Designing a minibinder for 8-oxo-dGTP diphosphatase

The binder covers a patch of 8-oxo-dGTP diphosphatase where a helix lies beside a set of strands, presenting aromatic and aliphatic side chains along with backbone groups free to form hydrogen bonds. All structures and binding outcomes here are computed, not measured.

The target sequence is: MKKYNIIVVFDKTEKRILMCKRAKNPFKGKFNFVGGKVEQGETEDAAAYRELYEETGISKEDIILTRLMDFKYYTNDLELEVYSGKLNKDVTLVEEINKLSWIDRTENFCDMERFAGKSNIEHILQIVESYKEVTLK

The starting binder is: MILFILEKLKEYAKKYPINNPVFSAKQVEKAMKEVKKDPNAKKSLEHNEDQLKTILKLIEGSVDPEKIKKLLKFAIKIIMLSVFYYGVV

The predicted pose of the binder on its target:
């Protein structure tokens, strides 16, 4: 099963979410979360920190990532690994291919003209918010 | 076992309705129909069965309607995201 991660990064205030504007298809010109493929021989946690660093310049000193949930889609042969974290300080971002933006949490993440994934971004954010509100662990 | 959990959550969603159709008993029923006809959707939801069991136990142990509604919202989002993939990668 192909493993991908999604990394939901909040700024220090928790009011903004880090997103990338896709430079290439699929989703060219639309915002998506930071993330990528977990490579062979790599732990899932190591992959999450590596993808975050490569795409944004954010390092382990700046954030603690927590793995919240996994979603397995057997029809698509795909696993989606959801990480979340909050920056412990303001950072200078270093863009790779995609442009980076801090997006206000109050945005309409279901706006398919601006955001990838037909509401999956909103669904993932609701999961992250619920973990903050409900003590399950 | 997963269909039993969904039936219980659907009944709680009817008893404690949330004024937002995204978190309705109808959404749970839609997911139930999908997992009955598609074994892969059922496997996808079963992957998160333990999370849903935990939420259901918390609902069953609560008398606070607002806490129950928060737990229902969370459960319904897990259900819908587990059963329906809309392509984010």
């Amino acid at each position: 099963m192909k493993k991908y991660n999604i990394i939901v990064v909040f700024d220090k205030t928790e009011k903004r979410i880090l997103m990338c504007k896709r430079a290439k298809n699929p989703f060219k010109g639309k915002f998506n979360f930071v993330g990528g493929k977990v490579e062979q021989g790599e732990t899932e946690d190591a992959a999450a920190y590596r993808e975050l660093y490569e795409e944004t310049g954010i390092s382990k000193e700046d954030i603690i990532l927590t793995r919240l949930m996994d979603f397995k889609y057997y029809t698509n042969d795909l696993e989606l690994e959801v990480y979340s974290g909050k920056l412990n300080k303001d950072v200078t971002l270093v863009e790779e291919i995609n442009k980076l933006s801090w997006i206000d949490r109050t945005e309409n993440f279901c706006d398919m003209e601006r955001f990838a994934g037909k509401s999956n971004i909103e669904h993932i954010l609701q999961i992250v918010e619920s973990y903050k509100e409900v003590t399950l662990k | 076992m997963i269909l039993f959990i969904l039936e219980k959550l659907k009944e709680y969603a009817k008893k404690y309705p949330i004024n937002n159709p995204v978190f309705s008993a109808k959404q749970v029923e839609k997911a139930m129909k999908e997992v009955k006809k598609d074994p892969n959707a059922k496997k996808s939801l079963e992957h998160n069965e333990d999370q849903l069991k935990t939420i259901l136990k918390l609902i069953e142990g609560s008398v606070d309607p607002e806490k129950i509604k928060k737990l229902l919202k969370f459960a319904i989002k897990i259900i819908m995201l587990s059963v329906f993939y809309y392509g984010v990668v």

Each mutant is made from the working design, the best so far, and compared with it. Mutated residues belong to the binder, and the partners they touch belong to the target.

What does arginine do in place of Tyr86, a loop residue resting against the target's Lys118 and Asn120?

Result: Predicted binding is about the same. Arginine keeps both partners and hydrogen bonds to the Lys118 backbone, so a ring seems optional here.

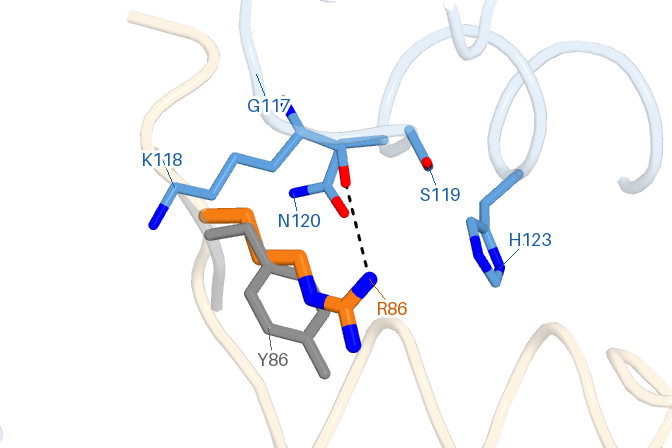
Arginine in place of Tyr86 near Lys118 and Asn120, with the old side chain gray, the new one orange and target residues blue. In every panel, a dashed line is a polar contact in that particular model; the description keeps to bonds found in a majority of the models.

Phe74, in the binder's fourth helix, sits among Ile127, Ser130, Tyr131, Val134 and Leu136. What happens with serine in its place?

Result: The mutation is predicted to impair binding. Serine only grazes Gln126 and Ser130, and is probably too small and polar to cover this largely hydrophobic patch.

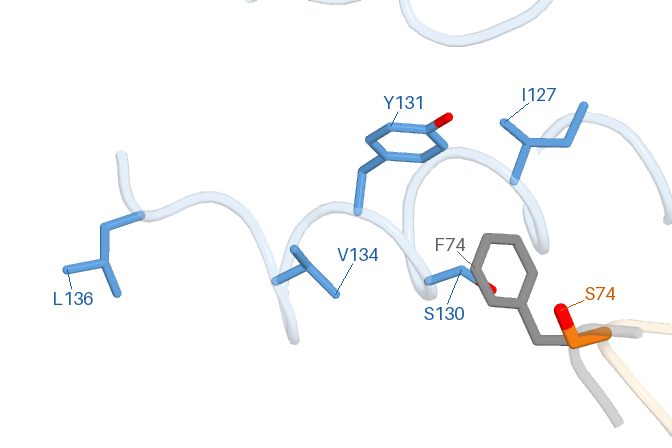
Serine in place of Phe74, near the target's Ile127, Tyr131 and Val134.

On the same helix, Leu81 touches Phe71, Asn120, His123, Ile124 and Ile127. How does tryptophan fare in its place?

Result: This mutant is inferior by the score. Tryptophan reaches Leu80 and hydrogen bonds to His123 but loses Ile127, suggesting that its broad ring fits less well than leucine.

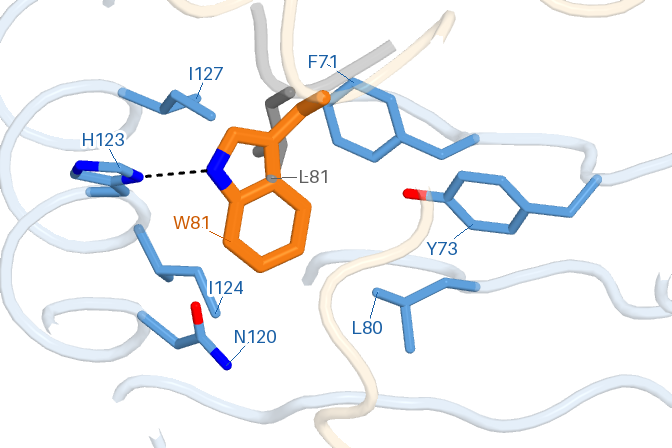
Tryptophan in place of Leu81, among the target's Phe71, His123 and Ile127.

His47 touches Lys72, Phe74 covers its hydrophobic patch, and Tyr85 meets Tyr73, Asn76 and Leu78. What about glutamate, lysine and isoleucine in their respective places?

Result: Together they are predicted to impair binding. Glutamate hydrogen bonds to Tyr74, but lysine finds no steady partner and isoleucine loses Asn76. Removing Phe74 is a plausible cause, though not isolated here.

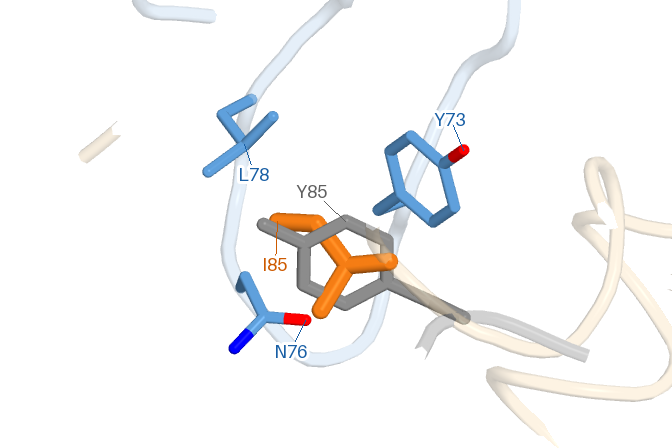
Isoleucine in place of Tyr85, near the target's Tyr73, Asn76 and Leu78.

Val88, in the binder's tail, lies against Ile6, Leu80 and Asn120. Does isoleucine in its place matter?

Result: It is predicted to improve binding and enters the working design. Isoleucine keeps those partners and adds Ile121, so its extra carbon may fill spare hydrophobic space.

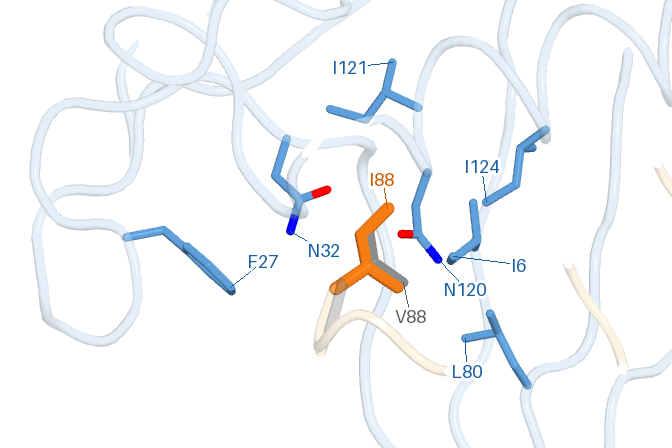
Isoleucine in place of Val88, near the target's Ile6, Leu80 and Ile121.

Along the third helix, Asn40 touches Tyr74 and hydrogen bonds to Thr75, Lys43 touches Tyr74, and Ile55 meets Leu136. What follows from tyrosine, histidine and arginine in their respective places?

Result: The mutant is far inferior by the score. The Thr75 hydrogen bond disappears and arginine has no stable contact, while histidine stays on Tyr74. Polar and hydrophobic losses may add up.

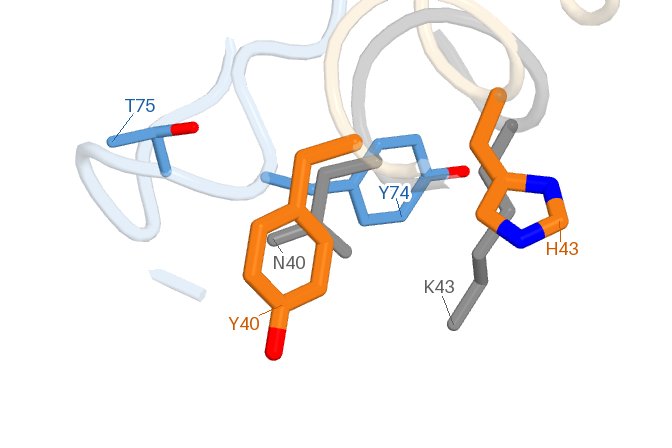
Tyrosine and histidine in place of Asn40 and Lys43, beside the target's Tyr74 and Thr75.

What about leucine in place of Phe23, a loop residue that merely brushes Gln126?

Result: Leucine is predicted to impair binding. It brushes Gln126 too, so the local contacts do not explain the difference.

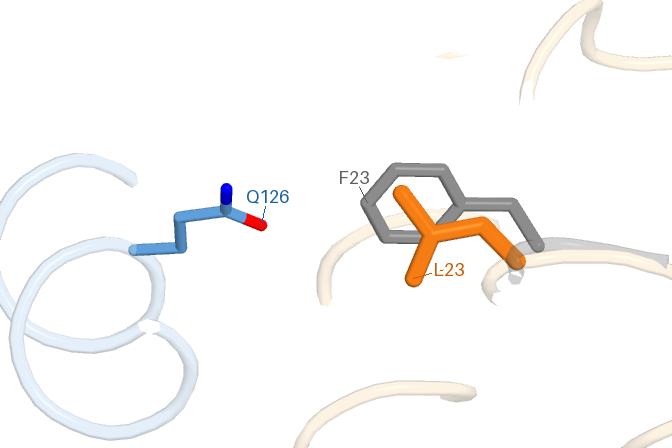
Leucine in place of Phe23, near the target's Gln126.

Lys77 hydrogen bonds to His123 and touches Gln126 and Ile127, while Ile78 meets Met69. What if asparagine stands in place of both Phe23 and Lys77, with phenylalanine in place of Ile78?

Result: The score hardly moves. Position 23 loses contact and position 77 its hydrogen bond, while phenylalanine adds Phe71 and Ile127. Gains and losses may cancel.

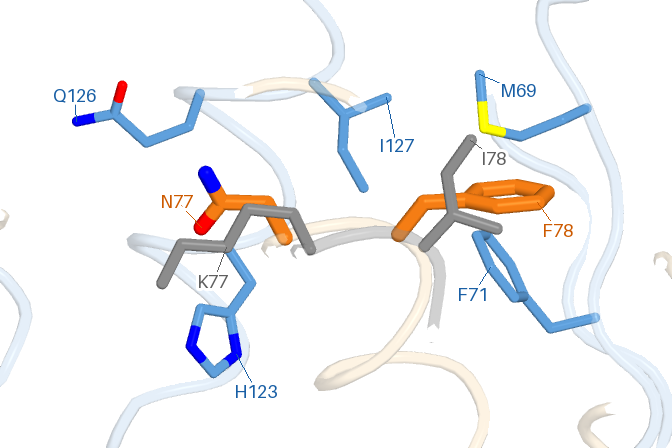
Asparagine and phenylalanine in place of Lys77 and Ile78, near the target's Met69, Phe71 and His123.

How does leucine do in place of Phe74, which currently rests on Ser130, Tyr131, Val134 and Leu136?

Result: Predicted binding is comparable. Leucine trades Val134 for Ile127. Set beside serine and lysine, it suggests that hydrophobic bulk matters more here than aromaticity.

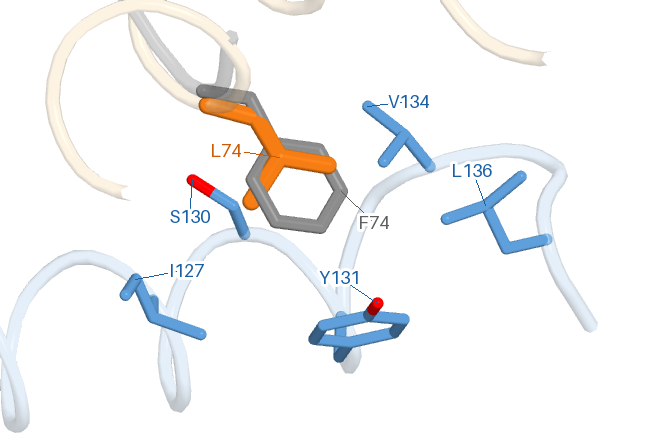
Leucine in place of Phe74, near the target's Ile127, Tyr131 and Val134.

His47 touches Asp70 and Lys72, Lys77 hydrogen bonds to His123, and Tyr85 meets Tyr73, Asn76 and Leu78. What do tryptophan, alanine and phenylalanine do in their respective places?

Result: This mutant is superior by the score, and all three mutations join the working design. Tryptophan keeps Lys72, phenylalanine keeps Tyr73 and Leu78, and alanine touches His123, Gln126 and Ile127. The binder's Val22 and Phe23 now reach His123, perhaps because alanine leaves room, though no single mutation can take the credit.

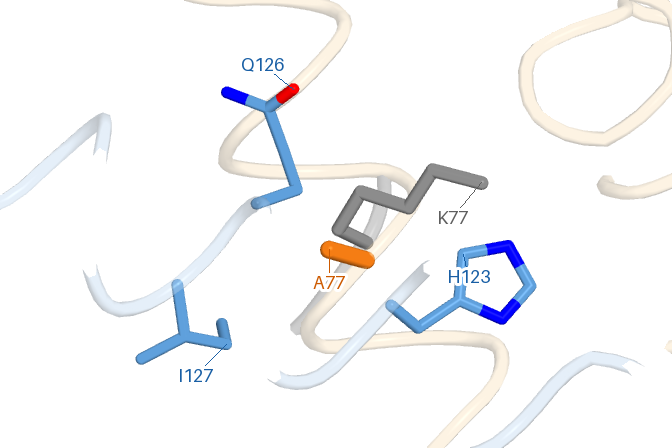
Alanine in place of Lys77, beside the target's His123, Gln126 and Ile127.

Ser44, in the third helix, hydrogen bonds to the backbone of Lys72 and Tyr74. What does arginine bring in its place?

Result: The prediction is essentially unchanged. Arginine lies along Lys72, Tyr73 and Tyr74, and this packing may offset the lost bonds.

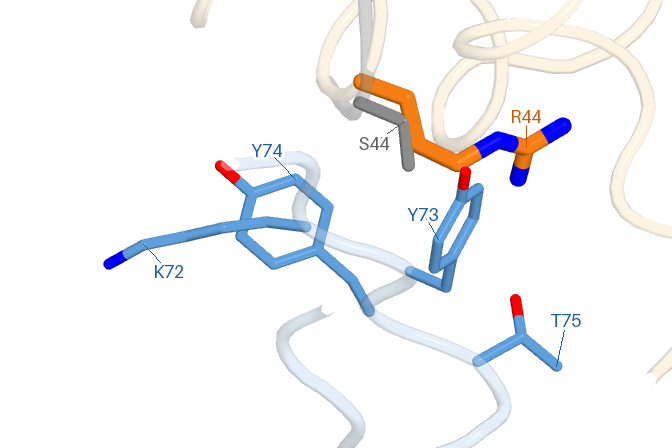
Arginine in place of Ser44, near the target's Lys72, Tyr73 and Tyr74.

In the loops, Val22 touches Glu122 and His123, Phe23 touches His123 and Gln126, and Tyr86 meets Gly117, Lys118 and Asn120. What about leucine, histidine and tryptophan in their respective places?

Result: The mutant scores about level. Leucine reaches Cys110 and retains a backbone hydrogen bond to His123, histidine keeps Gln126, and tryptophan keeps tyrosine's partners. These loops appear to tolerate some variety.

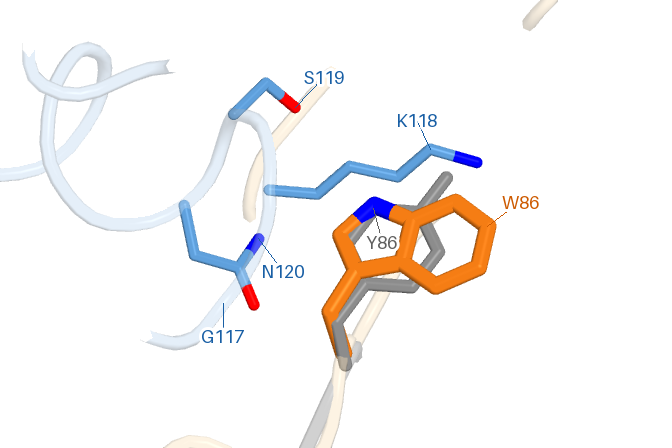
Tryptophan in place of Tyr86, near the target's Gly117, Lys118 and Asn120.

Ser82, in the fourth helix, scarcely reaches Phe71 and Tyr73. What happens with the longer lysine in its place?

Result: Lysine is predicted to impair binding. It touches Phe71 and hydrogen bonds to the Lys72 backbone, but the binder's Asn48 loses Met69 and Asp70. The new contacts may displace more useful ones.

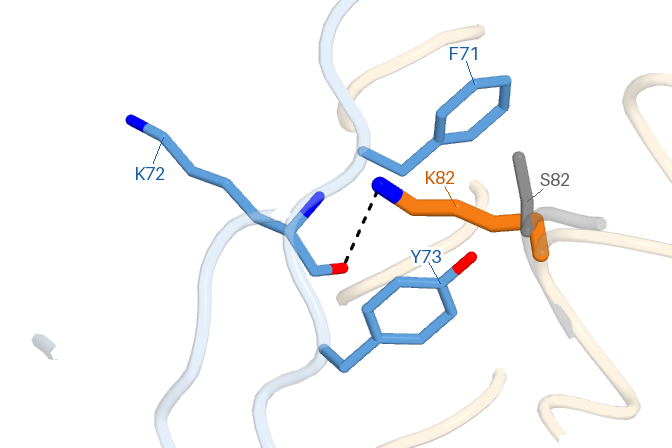
Lysine in place of Ser82, near the target's Phe71, Lys72 and Tyr73.

Phe23 touches His123 and Gln126, Phe85 covers Tyr73 and Leu78, and Ile88 meets Gly117 and Asn120 while its backbone hydrogen bonds to Asn32. How do glycine, arginine and glutamate fare in their respective places?

Result: By the score, the combination is inferior. Glycine and glutamate hold no steady contacts, and arginine exchanges Leu78 for Asn76. Lost hydrophobic packing is a likely cause, with each mutation's share unknown.

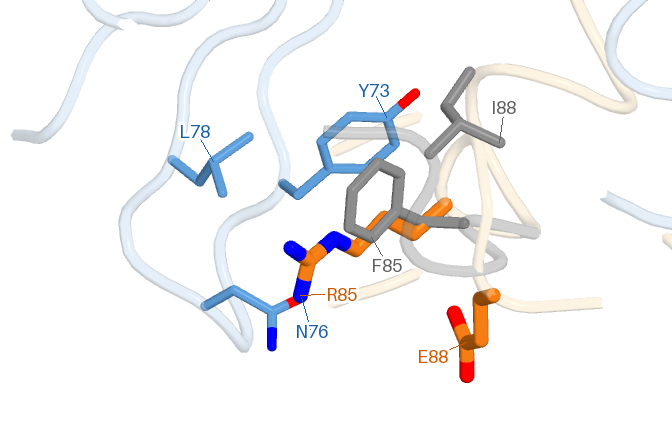
Glutamate and arginine in place of Ile88 and Phe85, with the target's Tyr73, Asn76 and Leu78 and the old binder overlaid on the new pose.

What does aspartate do in place of Trp47, which leans on Lys72?

Result: Predicted binding holds about steady. Aspartate touches and hydrogen bonds to Tyr74 instead, so the large ring seems dispensable.

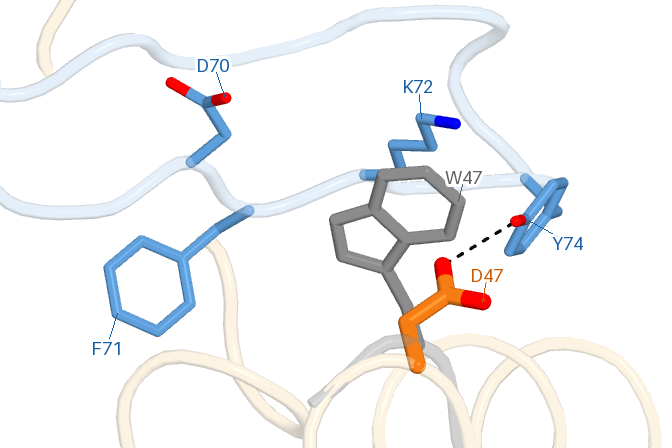
Aspartate in place of Trp47, near the target's Lys72 and Tyr74.

Val22 touches Glu122 and His123, Lys43 touches Tyr74, and Trp47 touches Lys72. What follows from histidine, valine and leucine in their respective places?

Result: The trio is predicted to impair binding. Histidine shifts its packing to Cys110 and Ser119, valine keeps Tyr74, and leucine meets Lys72 and Tyr74. The binder's Asn48 loses its contacts, but it also does so in the preceding mutant, so the cause is unclear.

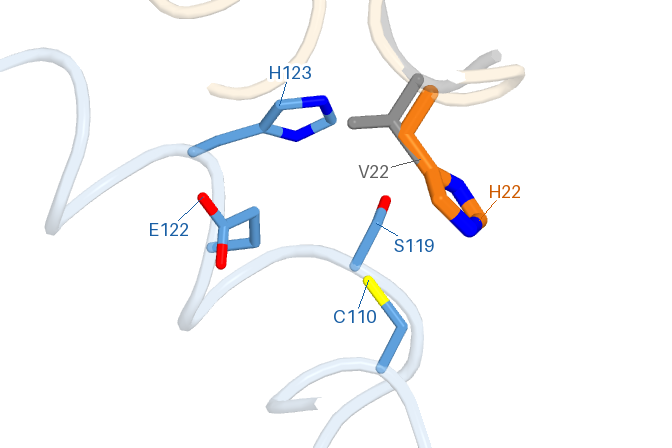
Histidine in place of Val22, near the target's Cys110, Ser119, Glu122 and His123.

The loop residue Asn20 hydrogen bonds to Glu122. What about a positively charged lysine in its place?

Result: The score is much the same. A salt bridge forms with Glu122, but may be worth little more than the bond it replaces.

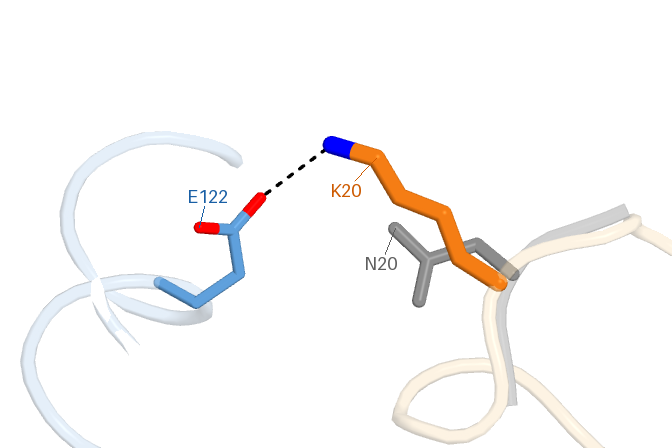
Lysine in place of Asn20, beside the target's Glu122.

What changes with tyrosine in place of Lys70, which touches Glu133 from the fourth helix?

Result: Little changes in predicted binding. Tyrosine keeps Glu133 and adds packing and a hydrogen bond to the Ser130 backbone, so extra contacts need not raise the score.

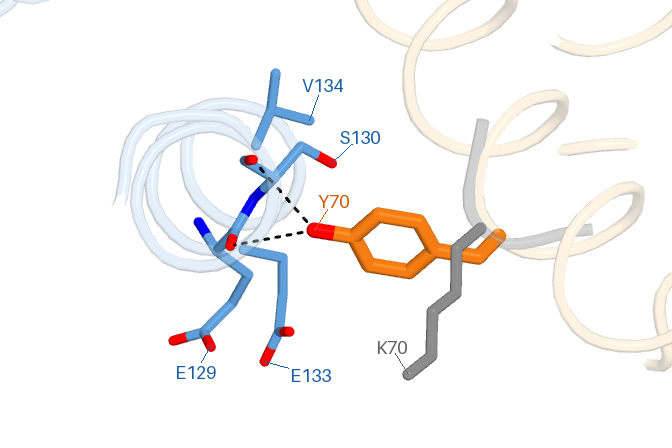
Tyrosine in place of Lys70, near the target's Ser130 and Glu133.

How does leucine fare in place of Ala77, which faces His123, Gln126 and Ile127?

Result: It is inferior by the score. Leucine keeps those partners, but the binder's Val22 and Phe23 lose His123. The larger side chain probably crowds that loop away.

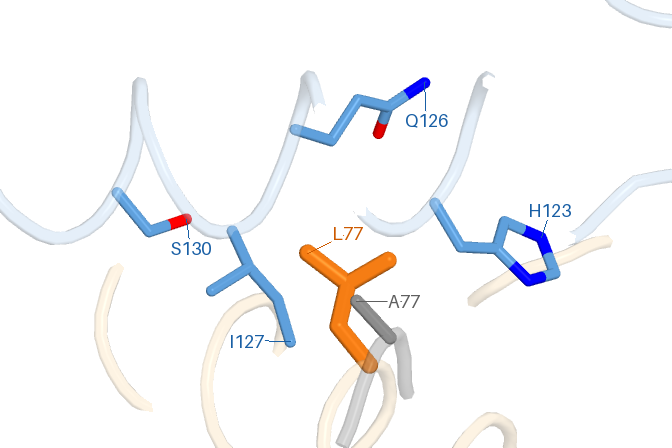
Leucine in place of Ala77, beside the target's His123, Gln126 and Ile127.

The best design overall carries tryptophan in place of His47, alanine in place of Lys77, phenylalanine in place of Tyr85 and isoleucine in place of Val88. It is far superior to the start by the score, and its interface is predicted with confidence.

Its sequence is: MILFILEKLKEYAKKYPINNPVFSAKQVEKAMKEVKKDPNAKKSLEWNEDQLKTILKLIEGSVDPEKIKKLLKFAIAIIMLSVFFYGIV

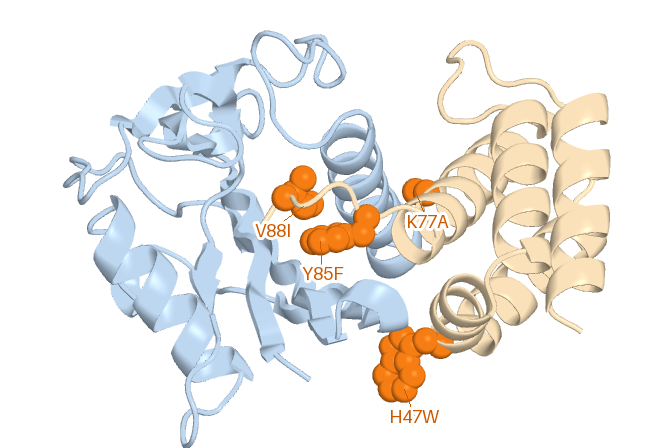
The final complex, with the target pale blue, the binder pale orange and side chains that differ from the start as orange spheres.

What, then, does this target want? The predictions favor a hydrophobic core on the binder's fourth helix: phenylalanine or leucine at 74 against the target's Tyr131 region, and leucine at 81 between its Phe71 and Ile124. Alanine is preferred to leucine at 77, apparently leaving the binder's loop access to the target's His123. In the tail, they favor isoleucine at 88 and, as part of a combination, phenylalanine at 85.

Around this core, the predictions favor keeping the binder's Phe23 and a third helix that hydrogen bonds to the target's backbone, while binder positions 20, 44, 47, 70 and 86 accept quite different side chains. They disfavor serine at 74, tryptophan at 81 and lysine at 82. Charged residues at 55, 74, 85 and 88 also look unpromising, although that evidence comes only from combined mutations.